Student: The target is an MD-2-related lipid-recognition domain-containing protein from Hermetia illucens, possibly a single domain of it: MFAEKPLVFLFFLNLIGCSKGLNPMFCARLVSVKEWNDYNYVNFTISPQTVNSTIKYDPTIDVKQDVMQCYIAIEGYMESKGRKLTVVNEVLDLCAIFAGKEMNIMTLLILMPFRQVRTMPQKCPVKKGFYFAKDVVMDTSQYPTVLPEAVFTVKVKLMLNQKDDMKTVYRATVVGQAKRISRRKSCSNIKV

The starting design is a 64-residue minibinder: MIKLTEEELEIIQFSLYYLFFYILRKYADSDDDDDDDDFEKLEKLTKLKSKIQKKLNEIYKEQQ

Backbone model:
Amino acid sequence: MFAEKPLVFLFFLNLIGCSKGLNPMFCARLVSVKEWNDYNYVNFTISPQTVNSTIKYDPTIDVKQDVMQCYIAIEGYMESKGRKLTVVNEVLDLCAIFAGKEMNIMTLLILMPFRQVRTMPQKCPVKKGFYFAKDVVMDTSQYPTVLPEAVFTVKVKLMLNQKDDMKTVYRATVVGQAKRISRRKSCSNIKV
Amino acid sequence: MIKLTEEELEIIQFSLYYLFFYILRKYADSDDDDDDDDFEKLEKLTKLKSKIQKKLNEIYKEQQ
Repeated sequence: MFAEKPLVFLFFLNLIGCSKGLNPMFCARLVSVKEWNDYNYVNFTISPQTVNSTIKYDPTIDVKQDVMQCYIAIEGYMESKGRKLTVVNEVLDLCAIFAGKEMNIMTLLILMPFRQVRTMPQKCPVKKGFYFAKDVVMDTSQYPTVLPEAVFTVKVKLMLNQKDDMKTVYRATVVGQAKRISRRKSCSNIKV
Repeated sequence: MIKLTEEELEIIQFSLYYLFFYILRKYADSDDDDDDDDFEKLEKLTKLKSKIQKKLNEIYKEQQ
């Protein structure tokens, strides 16, 4: 009975693409990454890299104490015509997302690759321990085709609710560049 | 004051993102540098999306 809402989003995206015949794809490269941890609470490393004009991640998380409730703040923006265009700027309840409460297509696209890996956290409470994944791919074939080519920046903050105080324990800034491709060309032959 | 259910807020949030992407593509594809109306709409939509998400988070917290 779960996951119906994410399937509705994916179905809608497919209908838009099907009406136009071949869907364009995006290829991407990593420009930069910055990470910060409060090591008393977490040691989270996303380890991003560009492989064949595709961004992939080898994340590891050492959770230092049980986490009963946590939030993720996501700010995503792109530069267009000399202006900063903010596409997403939201604080999300990660525990609600683990329970299937997600209707936001941009946060779905950003978080889904990590959520689908069984060796990453899957529910709250998140137990103290070590979590990891390998070759987590940023799959741009599911991106809305209306998104422009751009240099994009994604900033994330992981926040824990500690004694009624929200404490940021992890921050990351990822800068990438996306190029649209057409007619199902392979990203391995595309220079971004 | 309008009271909206969780499901109604989720539908609204989905619709706001769809409208946002429609206007974003129009703005980005325009050769006209004077797109201030579309840019202003994008900013207002981003603020509204944030407000809807805050309300959803309050509802989710009450369910825990």

Where do they meet?

Tutor: The binder's two helices lie against a target strand running through L85, V87 and E90. Nearby, the target offers positive K81, R83 and K101, and hydrophobic I105, M106, P144 and V146. All structures and binding effects here are computed predictions, not laboratory measurements.

Student: The first step is Y17N, in the binder's first helix. The tyrosine hydrogen-bonds to target E90 and N104 and rests against I105 and M106. What happens?

Tutor: Predicted affinity rises, so this becomes the parent sequence, the baseline for further swaps. Asparagine touches only I105, while binder E43 and T46 gain contact with target L85 and V88. Despite its contacts, the ring may have kept the binder from settling against the strand.

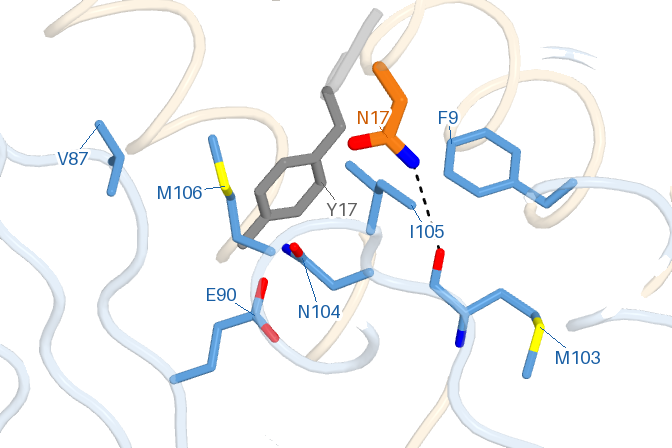
Y17N near target E90, N104, I105 and M106, with the old side chain gray, the new one orange and target residues blue. Dashes in these pictures mark polar contacts in a single prediction; the text goes by what most predictions agree on, which may be fewer bonds.

Student: What about A28E? That first-helix alanine sits against target P148.

Tutor: It is predicted to be neutral, and the parent sequence stays. Glutamate keeps P148 and hydrogen-bonds to target S80, but binder L24 loses P148. Gain and loss may cancel.

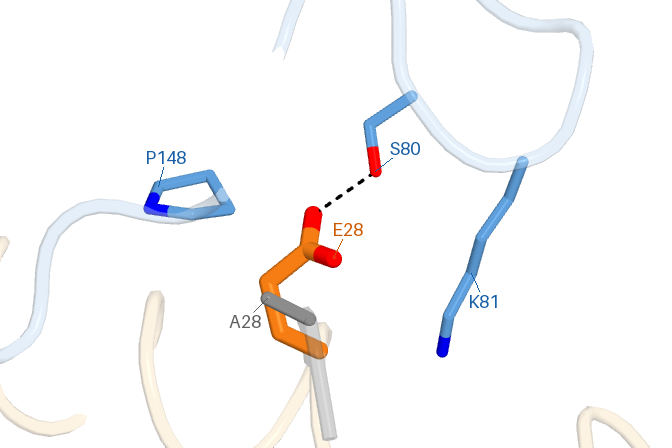
A28E beside target S80, K81 and P148.

Student: In the second helix, L42 lies against target L85. How does L42Y fare?

Tutor: It is far less likely to bind, by the model, and is dropped. No reliable bound arrangement emerges, so there are no new contacts to interpret. Possibly a rigid, polar-tipped ring cannot fit where leucine meets leucine.

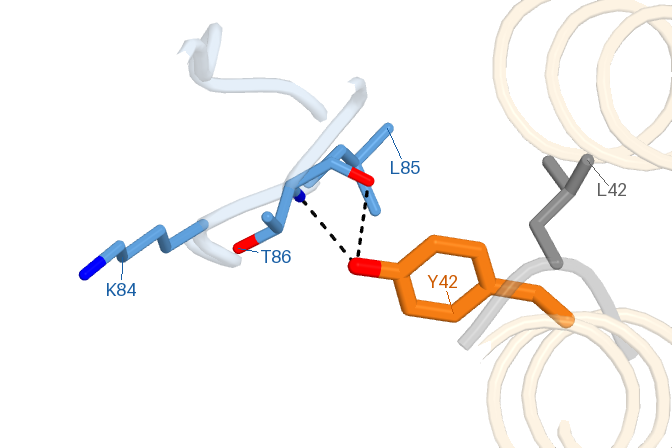
L42Y with target K84, L85 and T86.

Student: Next is E10K+S30Q+Q53N. Binder E10 grazes target K5, loop residue S30 makes a backbone hydrogen bond with target K81, and second-helix Q53 rests on target E90 and L92.

Tutor: Predicted affinity falls sharply, so none is kept. K10 has no stable contact, Q30 retains the backbone bond, and N53 hydrogen-bonds to E90 but leaves L92. Binder E43 and T46 also lose contacts along the strand. That loosening may explain the result, but no single swap can be blamed.

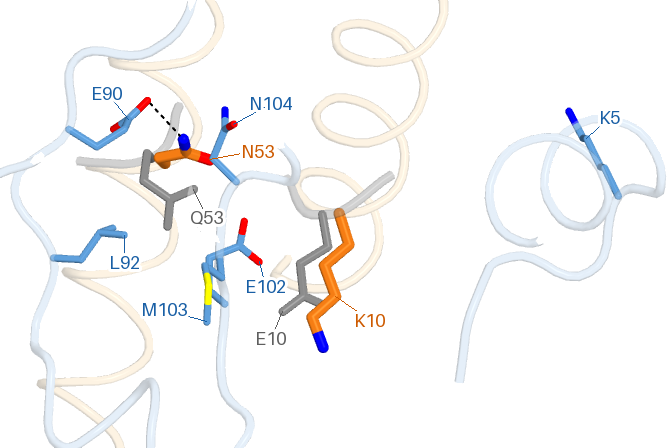
Q53N and E10K, with target K5, E90 and L92.

Student: And D35F+D36G+E43L, in the second helix? The aspartates form salt bridges with target K81 and R83, respectively. E43 touches target L85 and T86, hydrogen-bonding to the latter's backbone.

Tutor: The combination is predicted to be strongly deleterious and is discarded. F35 leans on R83, G36 hardly reaches it, and L43 only brushes L85 and T86. Removing acids from beside a positive patch is a plausible cause, though the lost bond to T86 could matter too.

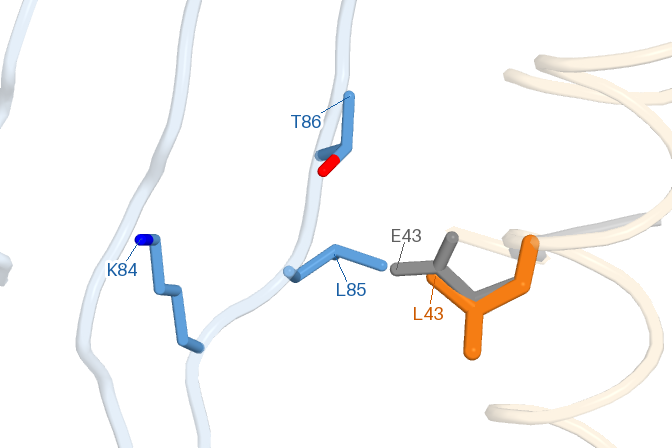
E43L next to target K84, L85 and T86.

Student: What does Q53L do, given the glutamine's contact with target E90 and L92?

Tutor: Predicted affinity holds about level, and Q53 stays. Leucine instead meets target E102, M103 and N104, while binder S50 and N57 lose hydrogen bonds to the strand's backbone. It seems to trade one set of contacts for another.

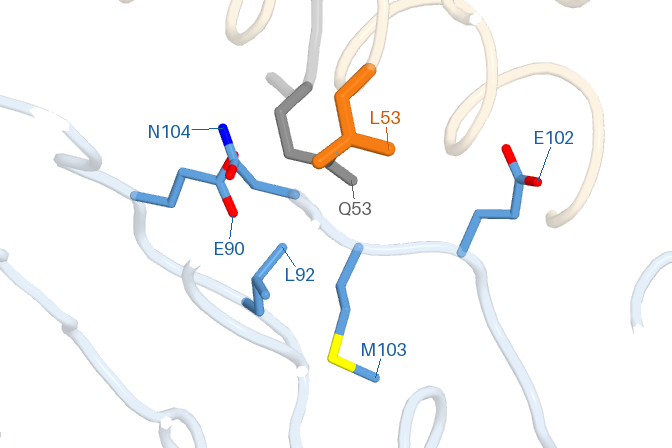
Q53L among target E90, L92, E102, M103 and N104.

Student: Then E43F, replacing the glutamate that touches target L85 and bonds to T86's backbone?

Tutor: Predicted affinity drops steeply, so E43 remains. Phenylalanine finds no lasting contact, binder T46 loses target V88, and binder S50 loses its bond to target N89. A strand's exposed backbone needs polar partners, which neither this ring nor the earlier leucine supplies. That probably explains the loss.

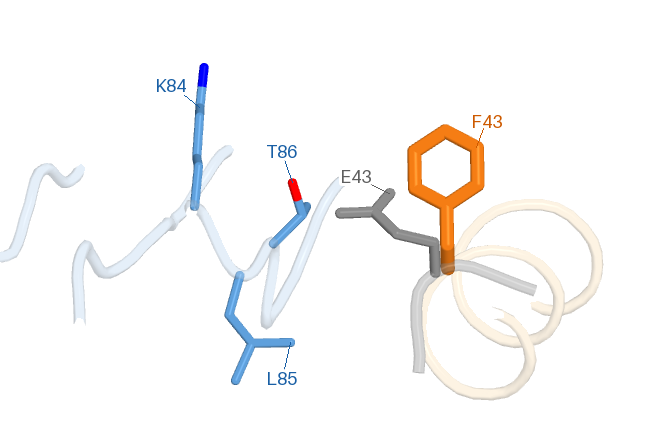
E43F facing target K84, L85 and T86.

Student: Back in the first helix, Y18 lies against target F12 and I16. What comes of Y18G?

Tutor: The swap is predicted to be neutral and is not adopted. Glycine makes no consistent contact, which suggests that the ring's packing near the target's N-terminus adds little.

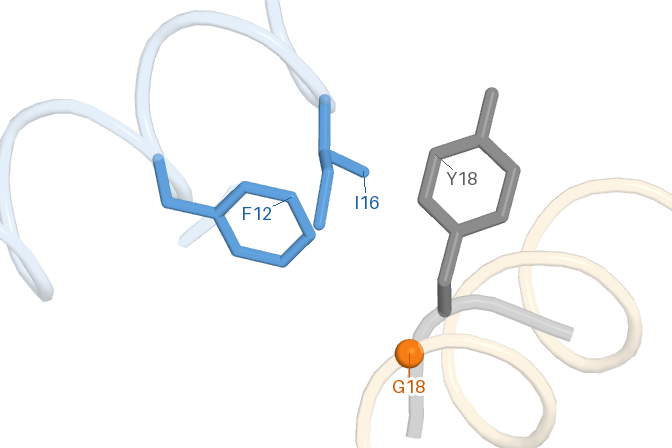
Y18G with target F12 and I16.

Student: Binder F14 also touches target F12. What about F14A?

Tutor: It is about as likely to bind, by the model, and the parent sequence stands. Alanine has no dependable contact, so this aromatic pairing also looks dispensable.

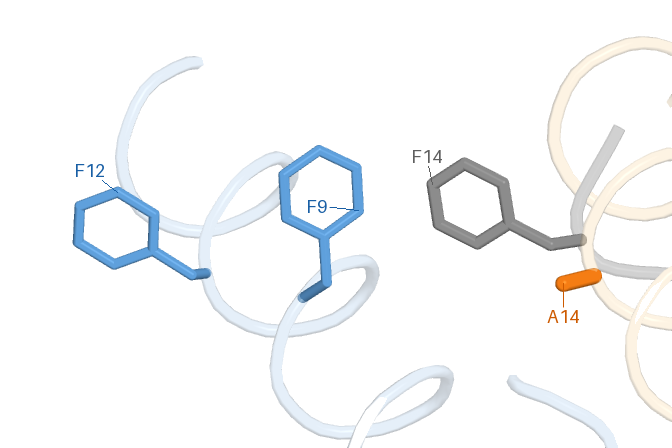
F14A near target F9 and F12.

Student: Now N17S, where the asparagine touches target I105?

Tutor: This is predicted to be beneficial, and serine enters the parent sequence. It still touches I105 and also hydrogen-bonds to its backbone. Binder E10 and Q13 reach target M103, and binder F14 reaches I105. A smaller side chain probably lets the helix sit closer.

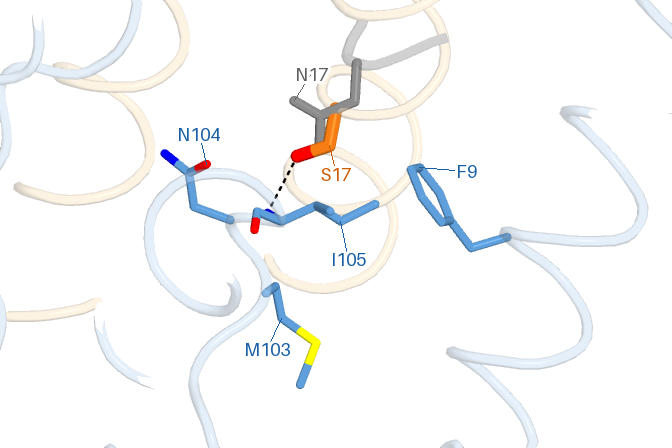
N17S beside target M103, N104 and I105.

Student: Binder Y18 now contacts target F12 and I105. How does Y18A do?

Tutor: Predicted affinity is essentially unchanged, so tyrosine stays. Alanine touches target F9, and binder F21 loses target P144. As with glycine, the ring appears unnecessary.

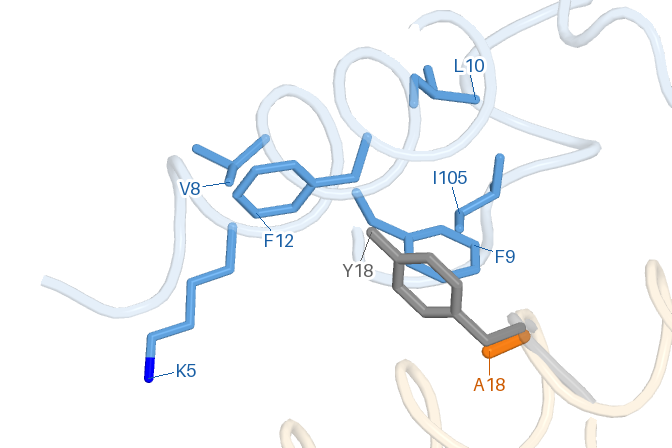
Y18A with target F9, F12 and I105.

Student: Consider Q13R+S30G+K49R. First-helix Q13 rests on target M103 and N104, S30 has its backbone bond with target K81, and second-helix K49 skims target E90 and N104.

Tutor: The result is more likely to bind, by the model, and all three swaps are carried forward. R13 hydrogen-bonds to target E102's backbone, and G30 preserves the K81 bond. R49 forms a salt bridge with E90 and bonds to target V87's backbone, and both arginines touch N104. Arginine's long reach and broad hydrogen-bonding tip may suit this polar area, though the credit cannot be divided. Binder S17 loses its bond to I105, so that bond seems inessential.

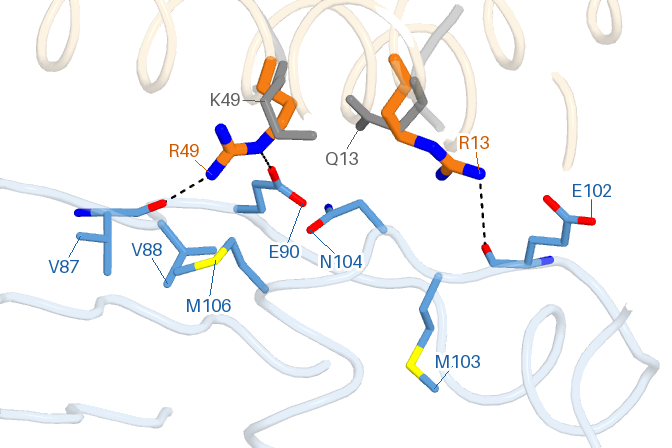
Q13R and K49R around target V87, E90, E102 and N104.

Student: What follows from T46K? This second-helix threonine hydrogen-bonds to target T86's backbone and nestles against T86 and V88.

Tutor: The model makes it much less likely to bind, and it is rejected. Lysine touches T86 but loses the bond and V88. Farther off, binder E6 loses its salt bridge with target K101, although binder R13 gains one with E102. A long, charged chain probably cannot replace a compact hydroxyl-bearing one so close to the strand.

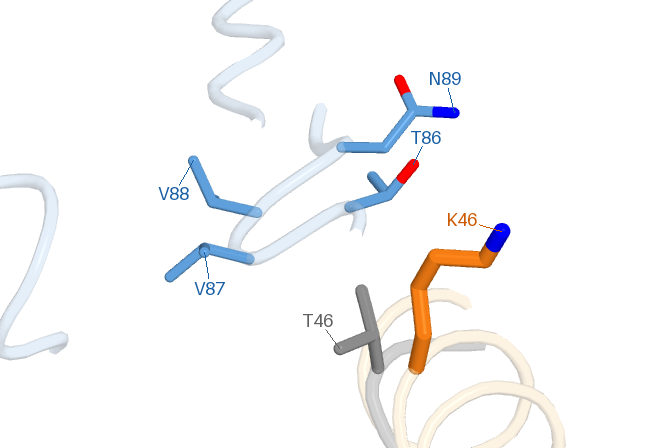
T46K along target T86, V87, V88 and N89.

Student: Does A28E behave differently in this parent sequence? The alanine still touches target P148.

Tutor: Again it is predicted to be neutral and is left out. Glutamate keeps P148 and bonds to target S80 as before. Perhaps that bond merely replaces one with water.

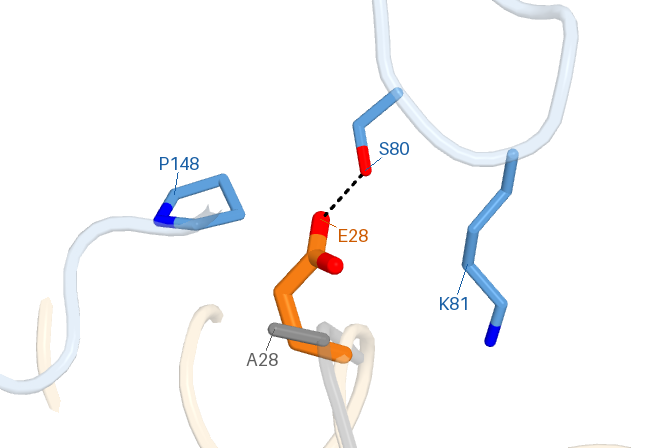
A28E with target S80, K81 and P148.

Student: And S17F+F20I+R25A, all in the first helix? S17 lightly touches target N104 and I105, F20 rests on target V87, and R25 on target V146.

Tutor: Predicted affinity falls a long way, and the parent sequence is retained. F17 meets target I105, M106 and P144, I20 has no persistent contact, and A25 keeps V146. Binder F21 leaves I105 and picks up V87. Crowding by a ring at 17 would fit the earlier swaps there, but the other changes may contribute.

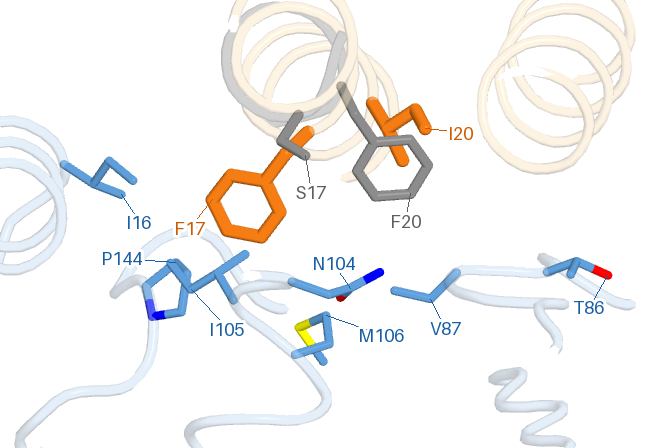
S17F and F20I near target V87, I105, M106 and P144.

Student: Which design is best overall?

Tutor: The one carrying Q13R+Y17S+S30G+K49R. It is far more likely to bind than the start, by the model, and its interface is confidently predicted: MIKLTEEELEIIRFSLSYLFFYILRKYADGDDDDDDDDFEKLEKLTKLRSKIQKKLNEIYKEQQ

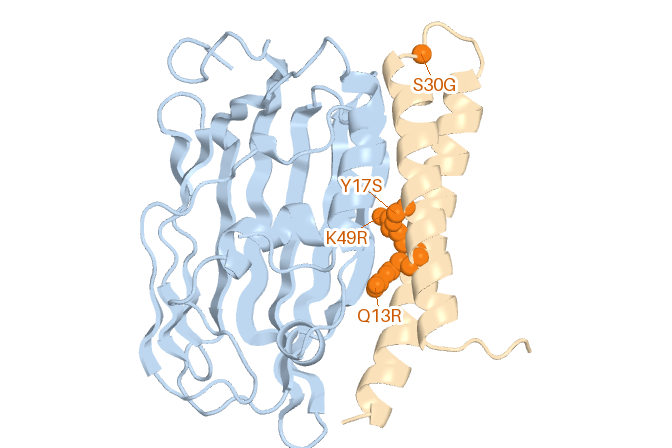
The final complex, with the target pale blue, the binder pale orange and side chains that differ from the start as orange spheres.

Student: So what does this target want from a binder?

Tutor: The predictions favor a second helix fitted closely to the target's strand: leucine at binder position 42 against L85, glutamate at 43 and threonine at 46 bonding to T86. Binder S50 and N57 continue the backbone bonding. Binder D35 and D36 complement target K81 and R83, and binder E6 pairs with target K101, though none is tested alone.

On the first helix, the predictions favor a small residue at 17, beside binder F20 and F21, which cover target V87 and the hydrophobic patch around I105. Arginines at 13 and 49, facing target E102 and E90, are favored as a set with glycine at 30. Binder positions 14, 18 and 28 look tolerant, and 53 accepts leucine.

The changes to avoid, by these predictions, are aromatic rings at 17, 42 or 43, lysine at 46, and removing the acids at 35, 36 and 43 together.